The target is a YdhG-like domain-containing protein from Actinomycetota, or possibly one domain of it. Its binding site combines strands and loops bearing aromatic and other hydrophobic side chains with several charged groups, mostly positive.

Target sequence: MSVIDHHLKKFSGAQLETLQHLRETILSIVPQAKETLSYGMPAFEIDGKVVAGFDGFKNHCSYFPHSGSVLEELEDFPEWCEVSKGTLKFPIGKKLPKTLVRKLISVRRRQITEKQKGRSSVKPKK

Starting binder, a 76-residue helical minibinder: MLSVEELKEILREALGGEEPDLEEFKEFVEEARARGDSVSDKSIAPGAMMVYFGLDDDTIDRAYRKIMRKIEERRQ

The predicted pose of the binder on its target:
Amino acid sequence: MSVIDHHLKKFSGAQLETLQHLRETILSIVPQAKETLSYGMPAFEIDGKVVAGFDGFKNHCSYFPHSGSVLEELEDFPEWCEVSKGTLKFPIGKKLPKTLVRKLISVRRRQITEKQKGRSSVKPKK
Amino acid sequence: MLSVEELKEILREALGGEEPDLEEFKEFVEEARARGDSVSDKSIAPGAMMVYFGLDDDTIDRAYRKIMRKIEERRQ
């Protein structure tokens, strides 16, 4: 049983269902990610870097890109989402589309890769 | 236990001295207080703030340590 399984035990009903669906969506996109807690909140790590996070709150759910610039690179969020620099809020009972979650993770992973390329000379292909 | 003013000082330092969005900060504080009963705020609240505002963990950790050191110096 993962640390996220234990963390989610404090939720119930529609909120738990919403959070579990998001968790499963993330894992379907990055099945090799390590489930962990980052400052007490669910997170997914690849090679020591968090690529996605989430949690439940009193009256909503949130997705955390773990980057201050991922959300600003995207457009066309569902109208029921609230977007800030580091947080994508969505209502209990609303499920983030897999296509949106894939874009969020892809932007974050591209940022991680570009930061790594910036440390080395990346002129050659392969 | 961190005060609201101490949290705001930490956030400002982590933003490189820029003023944070005060409405977003107030919302974060309300959410953190609703959840804070179950954990030590000292080790969790700054990290949760980092995630909420899209900061990296080294940045918020350094800001936290710097601000807390200054607060202790003022009380002496």
């Amino acid at each position: 049983m993962s640390v996220i399984d234990h963390h989610l035990k404090k939720f119930s009903g529609a909120q738990l269902e919403t959070l579990q669906h998001l968790r499963e969506t993330i894992l379907s996109i990055v099945p090799q990610a390590k489930e962990t807690l980052s400052y007490g909140m669910p997170a997914f790590e690849i090679d020591g870097k968090v690529v996605a996070g989430f949690d439940g709150f009193k009256n909503h759910c949130s997705y955390f890109p773990h980057s201050g610039s991922v959300l600003e690179e995207l457009e066309d969020f569902p109208e029921w989402c609230e977007v800030s620099k580091g947080t994508l809020k969505f209502p209990i009972g609303k499920k983030l589309p897999k296509t949106l979650v894939r874009k969020l993770i892809s932007v974050r992973r591209r940022q991680i890769t570009e930061k790594q390329k910036g440390r080395s000379s990346v002129k050659p292909k392969k | 236990m961190l005060s609201v003013e101490e949290l705001k000082e930490i956030l400002r330092e982590a933003l490189g001295g820029e003023e944070p969005d005060l409405e977003e900060f107030k919302e974060f504080v309300e959410e953190a207080r609703a959840r804070g009963d179950s954990v030590s705020d000292k080790s969790i609240a700054p990290g949760a703030m980092m995630v909420y505002f899209g900061l990296d963990d080294d940045t918020i950790d350094r800001a936290y340590r710097k601000i807390m050191r200054k607060i202790e110096e003022r009380r002496q």

All structures and effects on binding here are computed; none is measured.

At the start, the binder's third helix sets Met50 against target Tyr39, Val51 against target Met41, Phe64 and His66, and Tyr52 against target Phe64. Binder Glu31 and Arg35 lie on target Phe57. Every change is made in the binder, and each mutant is compared with the current lead, initially this design.

The first mutant combines Leu22Tyr, Glu24Lys, Arg35Lys and Asp57Gln, and is predicted to be harmless but no improvement. Lys35 keeps arginine's salt bridge to target Asp55 and adds a hydrogen bond to the target's Gly56 backbone. The binder shifts, however, and position 24 loses its bond to target Ser84. The starting design stays.

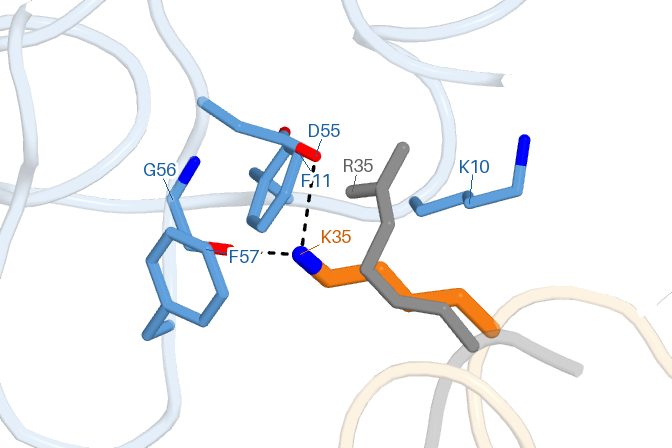
Arg35Lys near target Asp55, Gly56 and Phe57, with the old binder overlaid on the new pose, the old side chain gray, the new orange and target residues blue. These views use one predicted model apiece and draw its polar contacts as dashes; the description keeps to bonds found in a majority of the models.

Tyr52Phe is predicted to be very helpful and becomes the current lead. Without its hydroxyl, the ring leaves target Phe64 and only grazes target Lys85. The binder resettles, with Phe28 reaching target Met41 and Val51 taking over the backbone bond to target Thr87. The gain probably comes from this new seating.

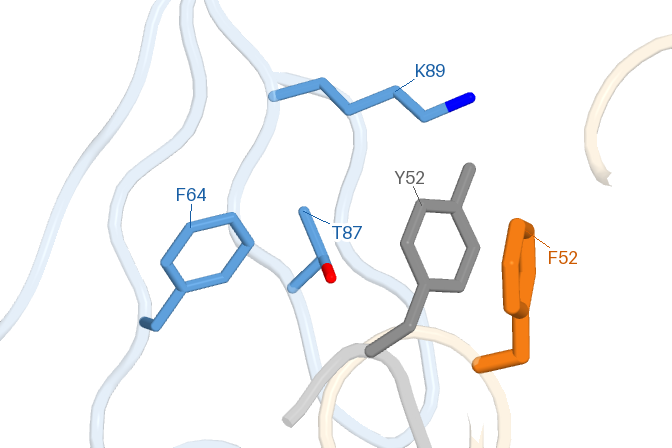
Tyr52Phe with target Phe64, Thr87 and Lys89.

Val39Ser is predicted to be very harmful and is dropped. Neither side chain at this loop position holds a contact with the target, yet the binder moves and Phe28 leaves target Met41. The contacts do not reveal why.

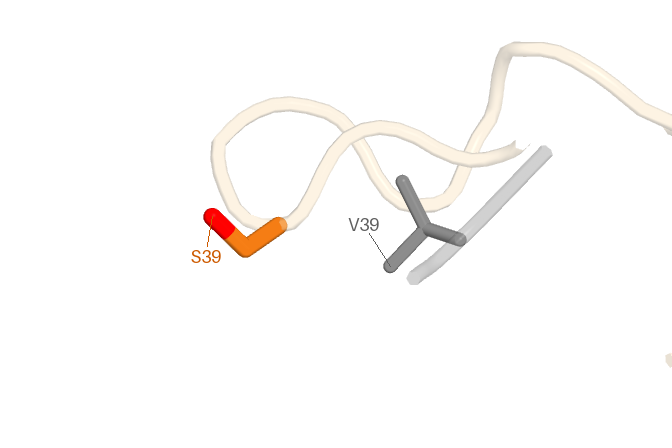
Val39Ser, with the old binder overlaid on the new pose and no target residue close enough to draw.

Together, Met50Glu, Val51Phe and Asp57Glu are also predicted to be very harmful. The larger Phe51 touches more of the target but loses the bond to its Thr87. Glu50 gives up target Tyr39 and Phe64, perhaps because charge suits those rings poorly, and Glu57 loses aspartate's links to target Tyr39, His66 and Arg108. None is kept.

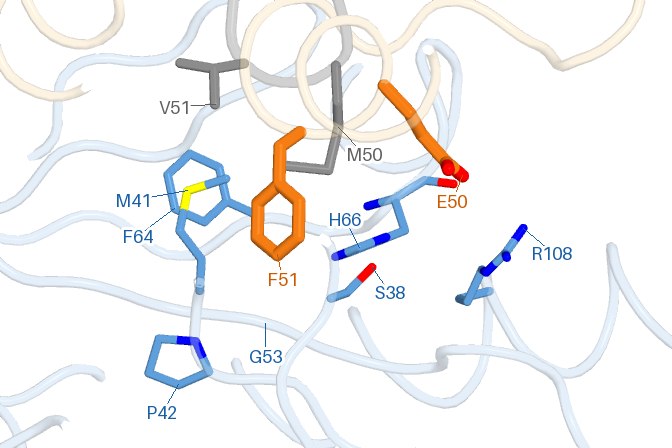
Val51Phe and Met50Glu among target Met41, Phe64 and His66.

Glu31Asp with Pro46Met is predicted to be helpful, and both carry forward. The shorter Asp31 stays on target Phe57 but loses a salt bridge to target Lys10, while binder Arg35 gains contact with that lysine and target His7. Met46 replaces proline against target Tyr39, where its flexibility may improve the fit.

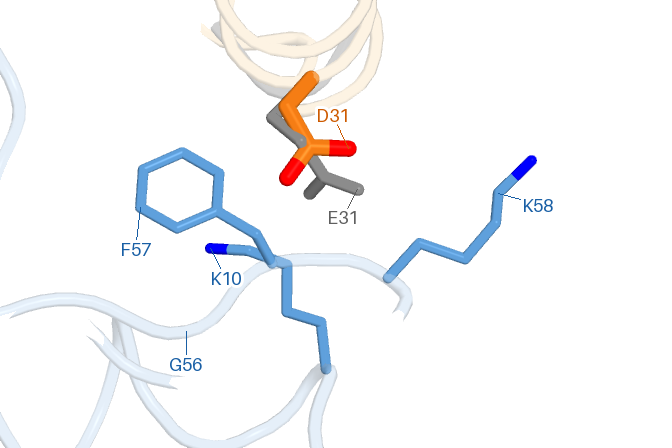
Glu31Asp near target Lys10, Phe57 and Lys58.

For Glu24Tyr, Glu27Arg, Gly47Leu and Asp56Pro, the prediction is very harmful, and no reliable binding arrangement emerges. The replaced acids had engaged target Lys89, the Lys58 backbone and Lys115, respectively. Leucine might also crowd target Tyr39 and Met41, which Gly47 skims. The current lead stands.

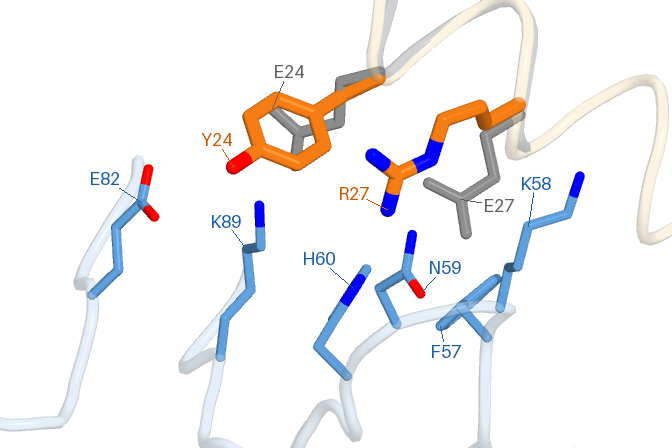
Glu27Arg and Glu24Tyr, overlaid on the earlier design's pose, near target Lys58 and Lys89.

Phe53Leu with Asp57His is predicted to be harmful and is set aside. Position 53 only brushes target Lys85 either way. His57 still bonds to target Tyr39 but loses target His66 and the salt bridge to Arg108, although the cost cannot be assigned to either change alone.

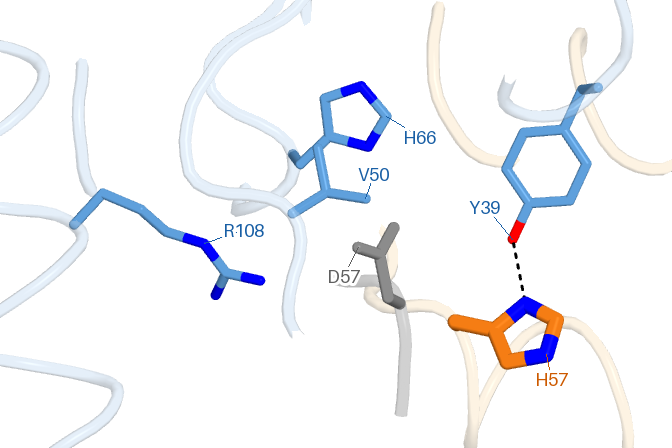
Asp57His with target Tyr39, His66 and Arg108.

Val39Ser, tried again on the newer lead, is predicted to be harmless. It again makes no steady contact, and binder Arg35 slips off target Lys10. The change is not adopted, but its differing outcomes suggest that the surrounding design matters.

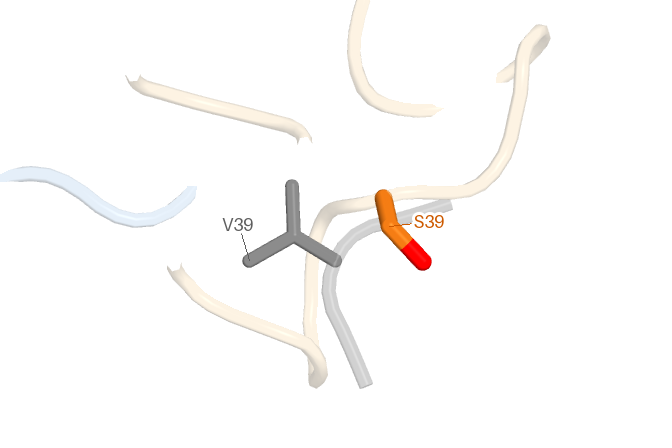
Val39Ser, with no target residue close enough to draw.

The combination of Asp31Glu, Ala32Met and Arg74Lys is predicted to be helpful, giving a new lead. In the second helix, the restored Glu31 spans target Phe57 and Lys58 and bonds to the latter's backbone. Met32 reaches target Met41, a hydrophobic contact that alanine lacked. Lys74 stays off the interface, so the added reach at 31 and 32 is the likelier explanation.

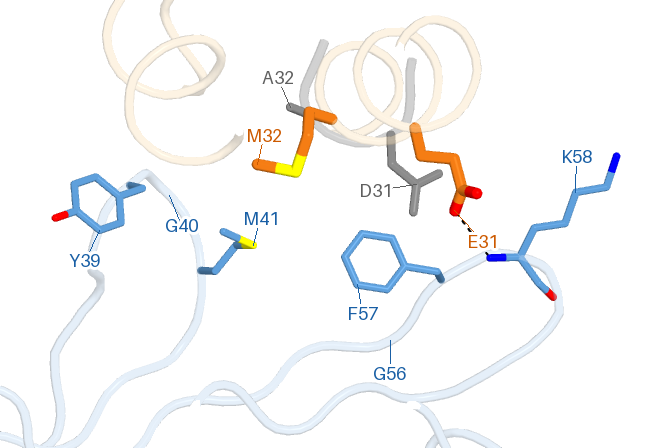
Asp31Glu and Ala32Met beside target Met41, Phe57 and Lys58.

A mutant carrying Ser43Tyr, Met50Tyr and Asp58Asn is predicted to be very harmful and is discarded. Tyr50 adds contact with target Met41, but Tyr43 scarcely meets target Tyr39. Uncharged Asn58 loses the salt bridges to target Lys49 and Lys115, and the binder's neighbouring Asp56 and Asp57 lose contacts too. This acidic stretch seems to come loose.

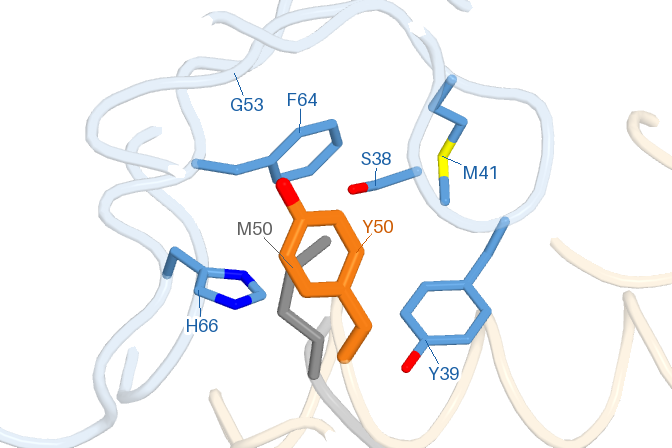
Met50Tyr among target Tyr39, Met41, Phe64 and His66.

Lys8Arg, Leu22Tyr, Val39Ser and Ser43Ile are jointly predicted to be helpful, and all enter the current lead. Only position 43 touches the target steadily. Isoleucine there offers target Tyr39 a larger nonpolar surface than serine does, a plausible but unisolated source of the gain.

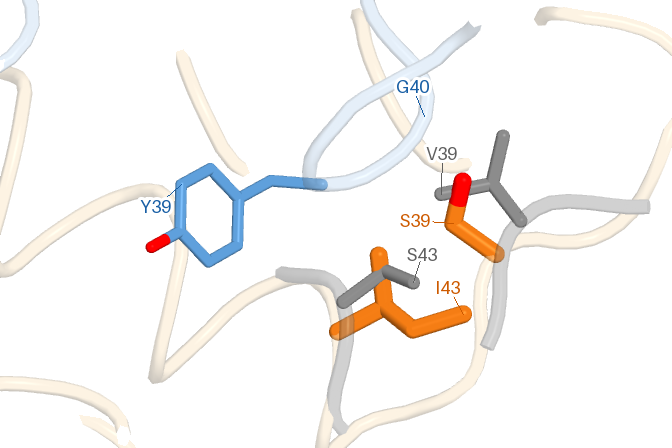
Ser43Ile and Val39Ser near target Tyr39 and Gly40.

Ala14Val, Ser38Pro and Ala63Leu are predicted to be helpful as well, and are kept. None contacts the target steadily, though binder Arg35 regains a hydrogen bond to target His7. Firmer helix packing or a stiffer loop could contribute, but the contacts leave the gain largely unexplained.

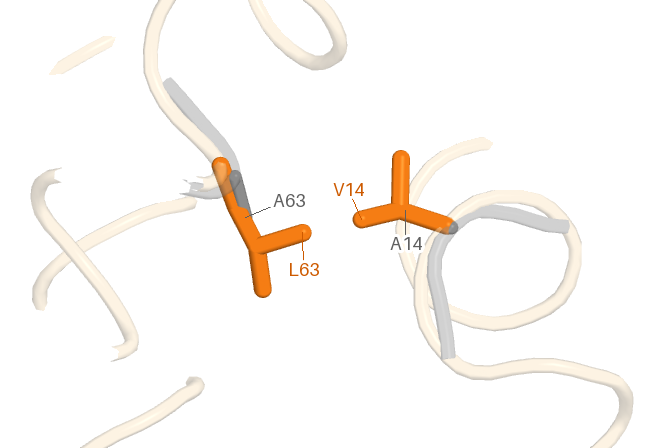
Ala14Val and Ala63Leu, with no target residue close enough to draw.

Pairing Glu31Arg with Met50Lys is predicted to be harmful, so the current lead stays. Arg31 forms a salt bridge with target Asp55 but brings positive charge near target Lys10. Lys50 keeps target Tyr39 while losing Phe64 and His66. The binder shifts, pulling Phe28 off target Phe57 and Met32 off target Met41.

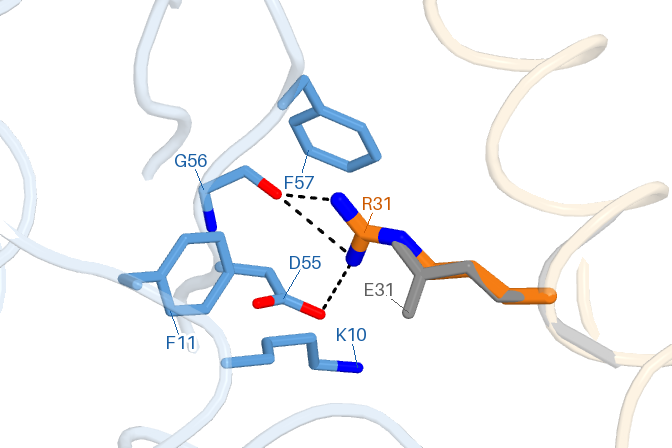
Glu31Arg near target Lys10, Asp55 and Phe57, with the old binder overlaid on the new pose.

Arg35Lys, Met46Gln and Asp57Pro prove harmless in the prediction, without displacing the current lead. Lys35 preserves the links to target Asp55 and Gly56, and Gln46 still rests on target Tyr39. Pro57 touches target His66 but sheds aspartate's polar bonds, suggesting that these are dispensable here.

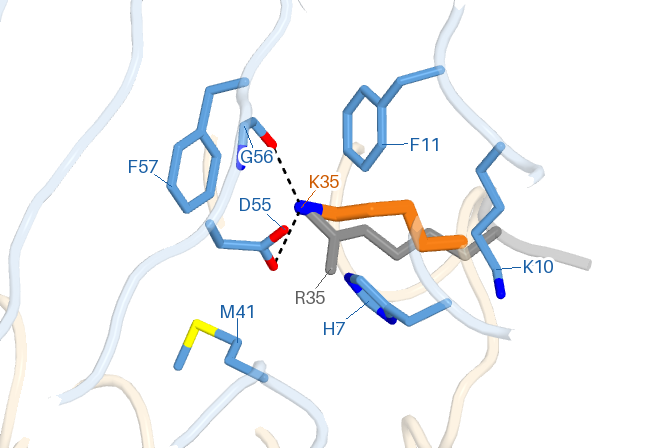
Arg35Lys with target His7, Lys10, Asp55 and Gly56.

The set Glu31Tyr, Ile43Tyr and Val51Gln is predicted to be harmful and is not retained. Tyr31 trades target Lys58 for Phe11 and Gly56, and Tyr43 stays on target Tyr39. Gln51 adds a backbone bond to target Gly86 but puts a polar amide against target Phe64. That mismatch may matter, though the contacts show no clear cause.

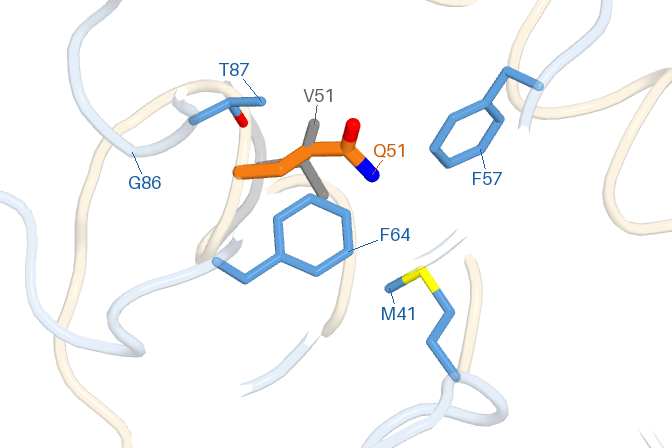
Val51Gln with target Phe64, Gly86 and Thr87.

On its own, Met50Asn is predicted to be harmless. Asparagine loses target Phe64 but keeps Tyr39 and hydrogen-bonds to His66, which may compensate. The position thus tolerates a small, neutral polar residue, although the current lead keeps methionine.

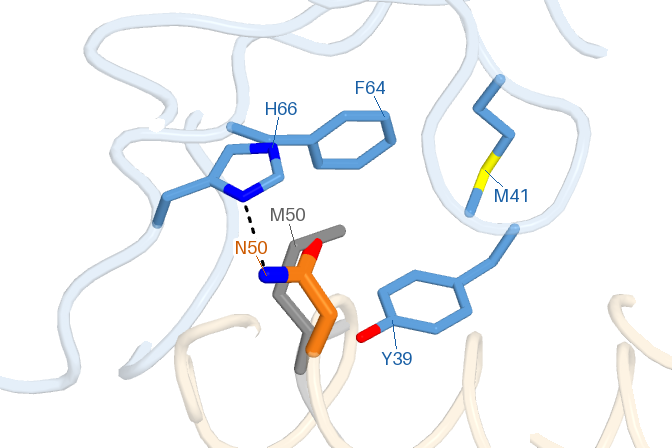
Met50Asn with target Tyr39, Phe64 and His66.

Asp57Ile is likewise predicted to be harmless and is not taken up. Isoleucine exchanges the hydrogen bonds and the salt bridge to target Arg108 for nonpolar contact with target Tyr39 and Val50. Losing those bonds therefore seems insufficient to explain the earlier setbacks involving position 57.

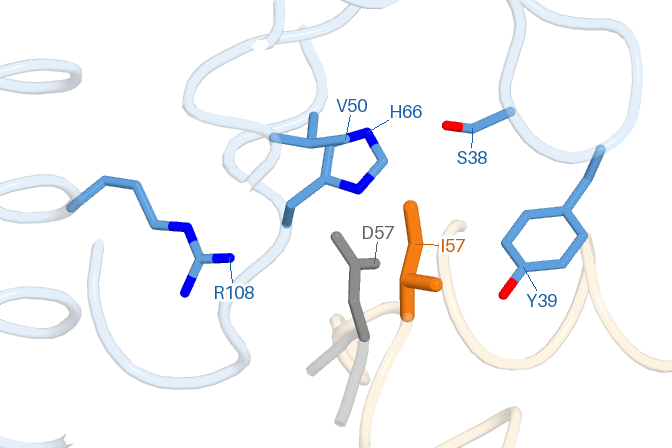
Asp57Ile with target Tyr39, Val50 and Arg108.

Met32Leu with Arg35Met is predicted to be harmful and is left out. Leu32 still meets target Met41, but Met35 loses arginine's links to target His7, Lys10, Asp55 and Gly56. Since lysine keeps the salt bridge in the harmless mutants, the missing positive charge is the likelier cause.

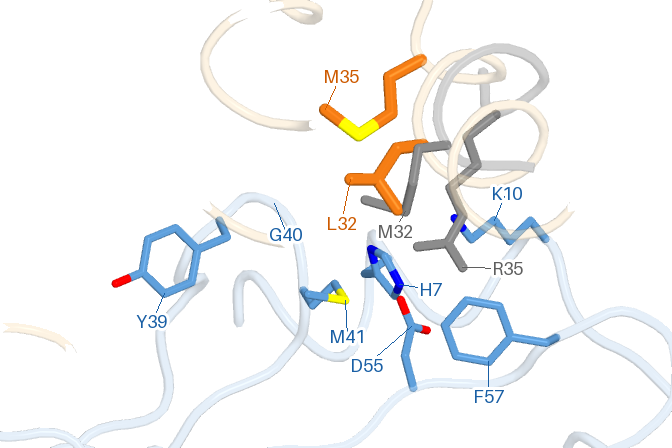
Arg35Met and Met32Leu near target His7, Lys10, Met41 and Asp55.

The best design overall is the lead that emerged with Ala14Val, Ser38Pro and Ala63Leu. It also carries Lys8Arg, Leu22Tyr, Ala32Met, Val39Ser, Ser43Ile, Pro46Met, Tyr52Phe and Arg74Lys. It is predicted to bind far better than the start, with a confidently modelled interface.

Final sequence: MLSVEELREILREVLGGEEPDYEEFKEFVEEMRARGDPSSDKIIAMGAMMVFFGLDDDTIDRLYRKIMRKIEEKRQ

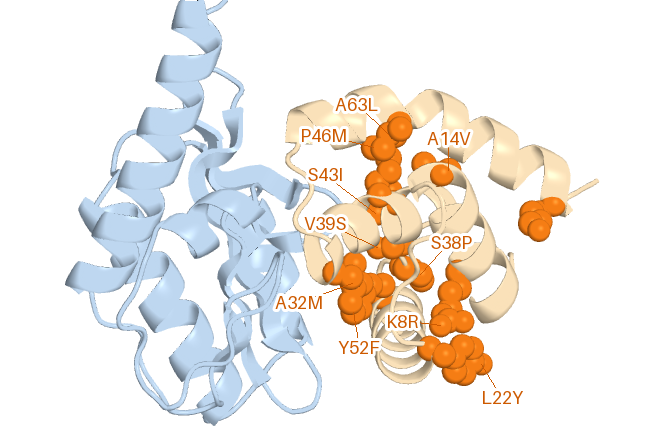
The final complex, with the target pale blue, the binder pale orange and side chains that differ from the start as orange spheres.

For this target, the predictions favor a hydrophobic centre with complementary charges around it. Binder Phe28 and Met32 cover target Met41, while Ile43, Met46, Met50 and Ile60 surround target Tyr39. Small, nonpolar Val51 meets target Phe64, and its backbone and that of Gly54 bond to target Thr87 and Gly68, respectively. Phenylalanine is strongly preferred to tyrosine at 52, apparently for the seating it allows.

Around that centre, the predictions favor glutamate at 31 beside target Phe57 and Lys58, arginine or lysine at 35 facing target Asp55, and aspartates at 56 and 58 facing the target's basic patch of Lys49, Lys115 and Arg119. Position 57 accepts either aspartate or isoleucine. The changes to avoid are charge or an aromatic ring at 50, larger residues at 51, tyrosine at 43, and loss of charge at 35, 56 or 58. Each was tried only alongside other changes, so these warnings remain inferences.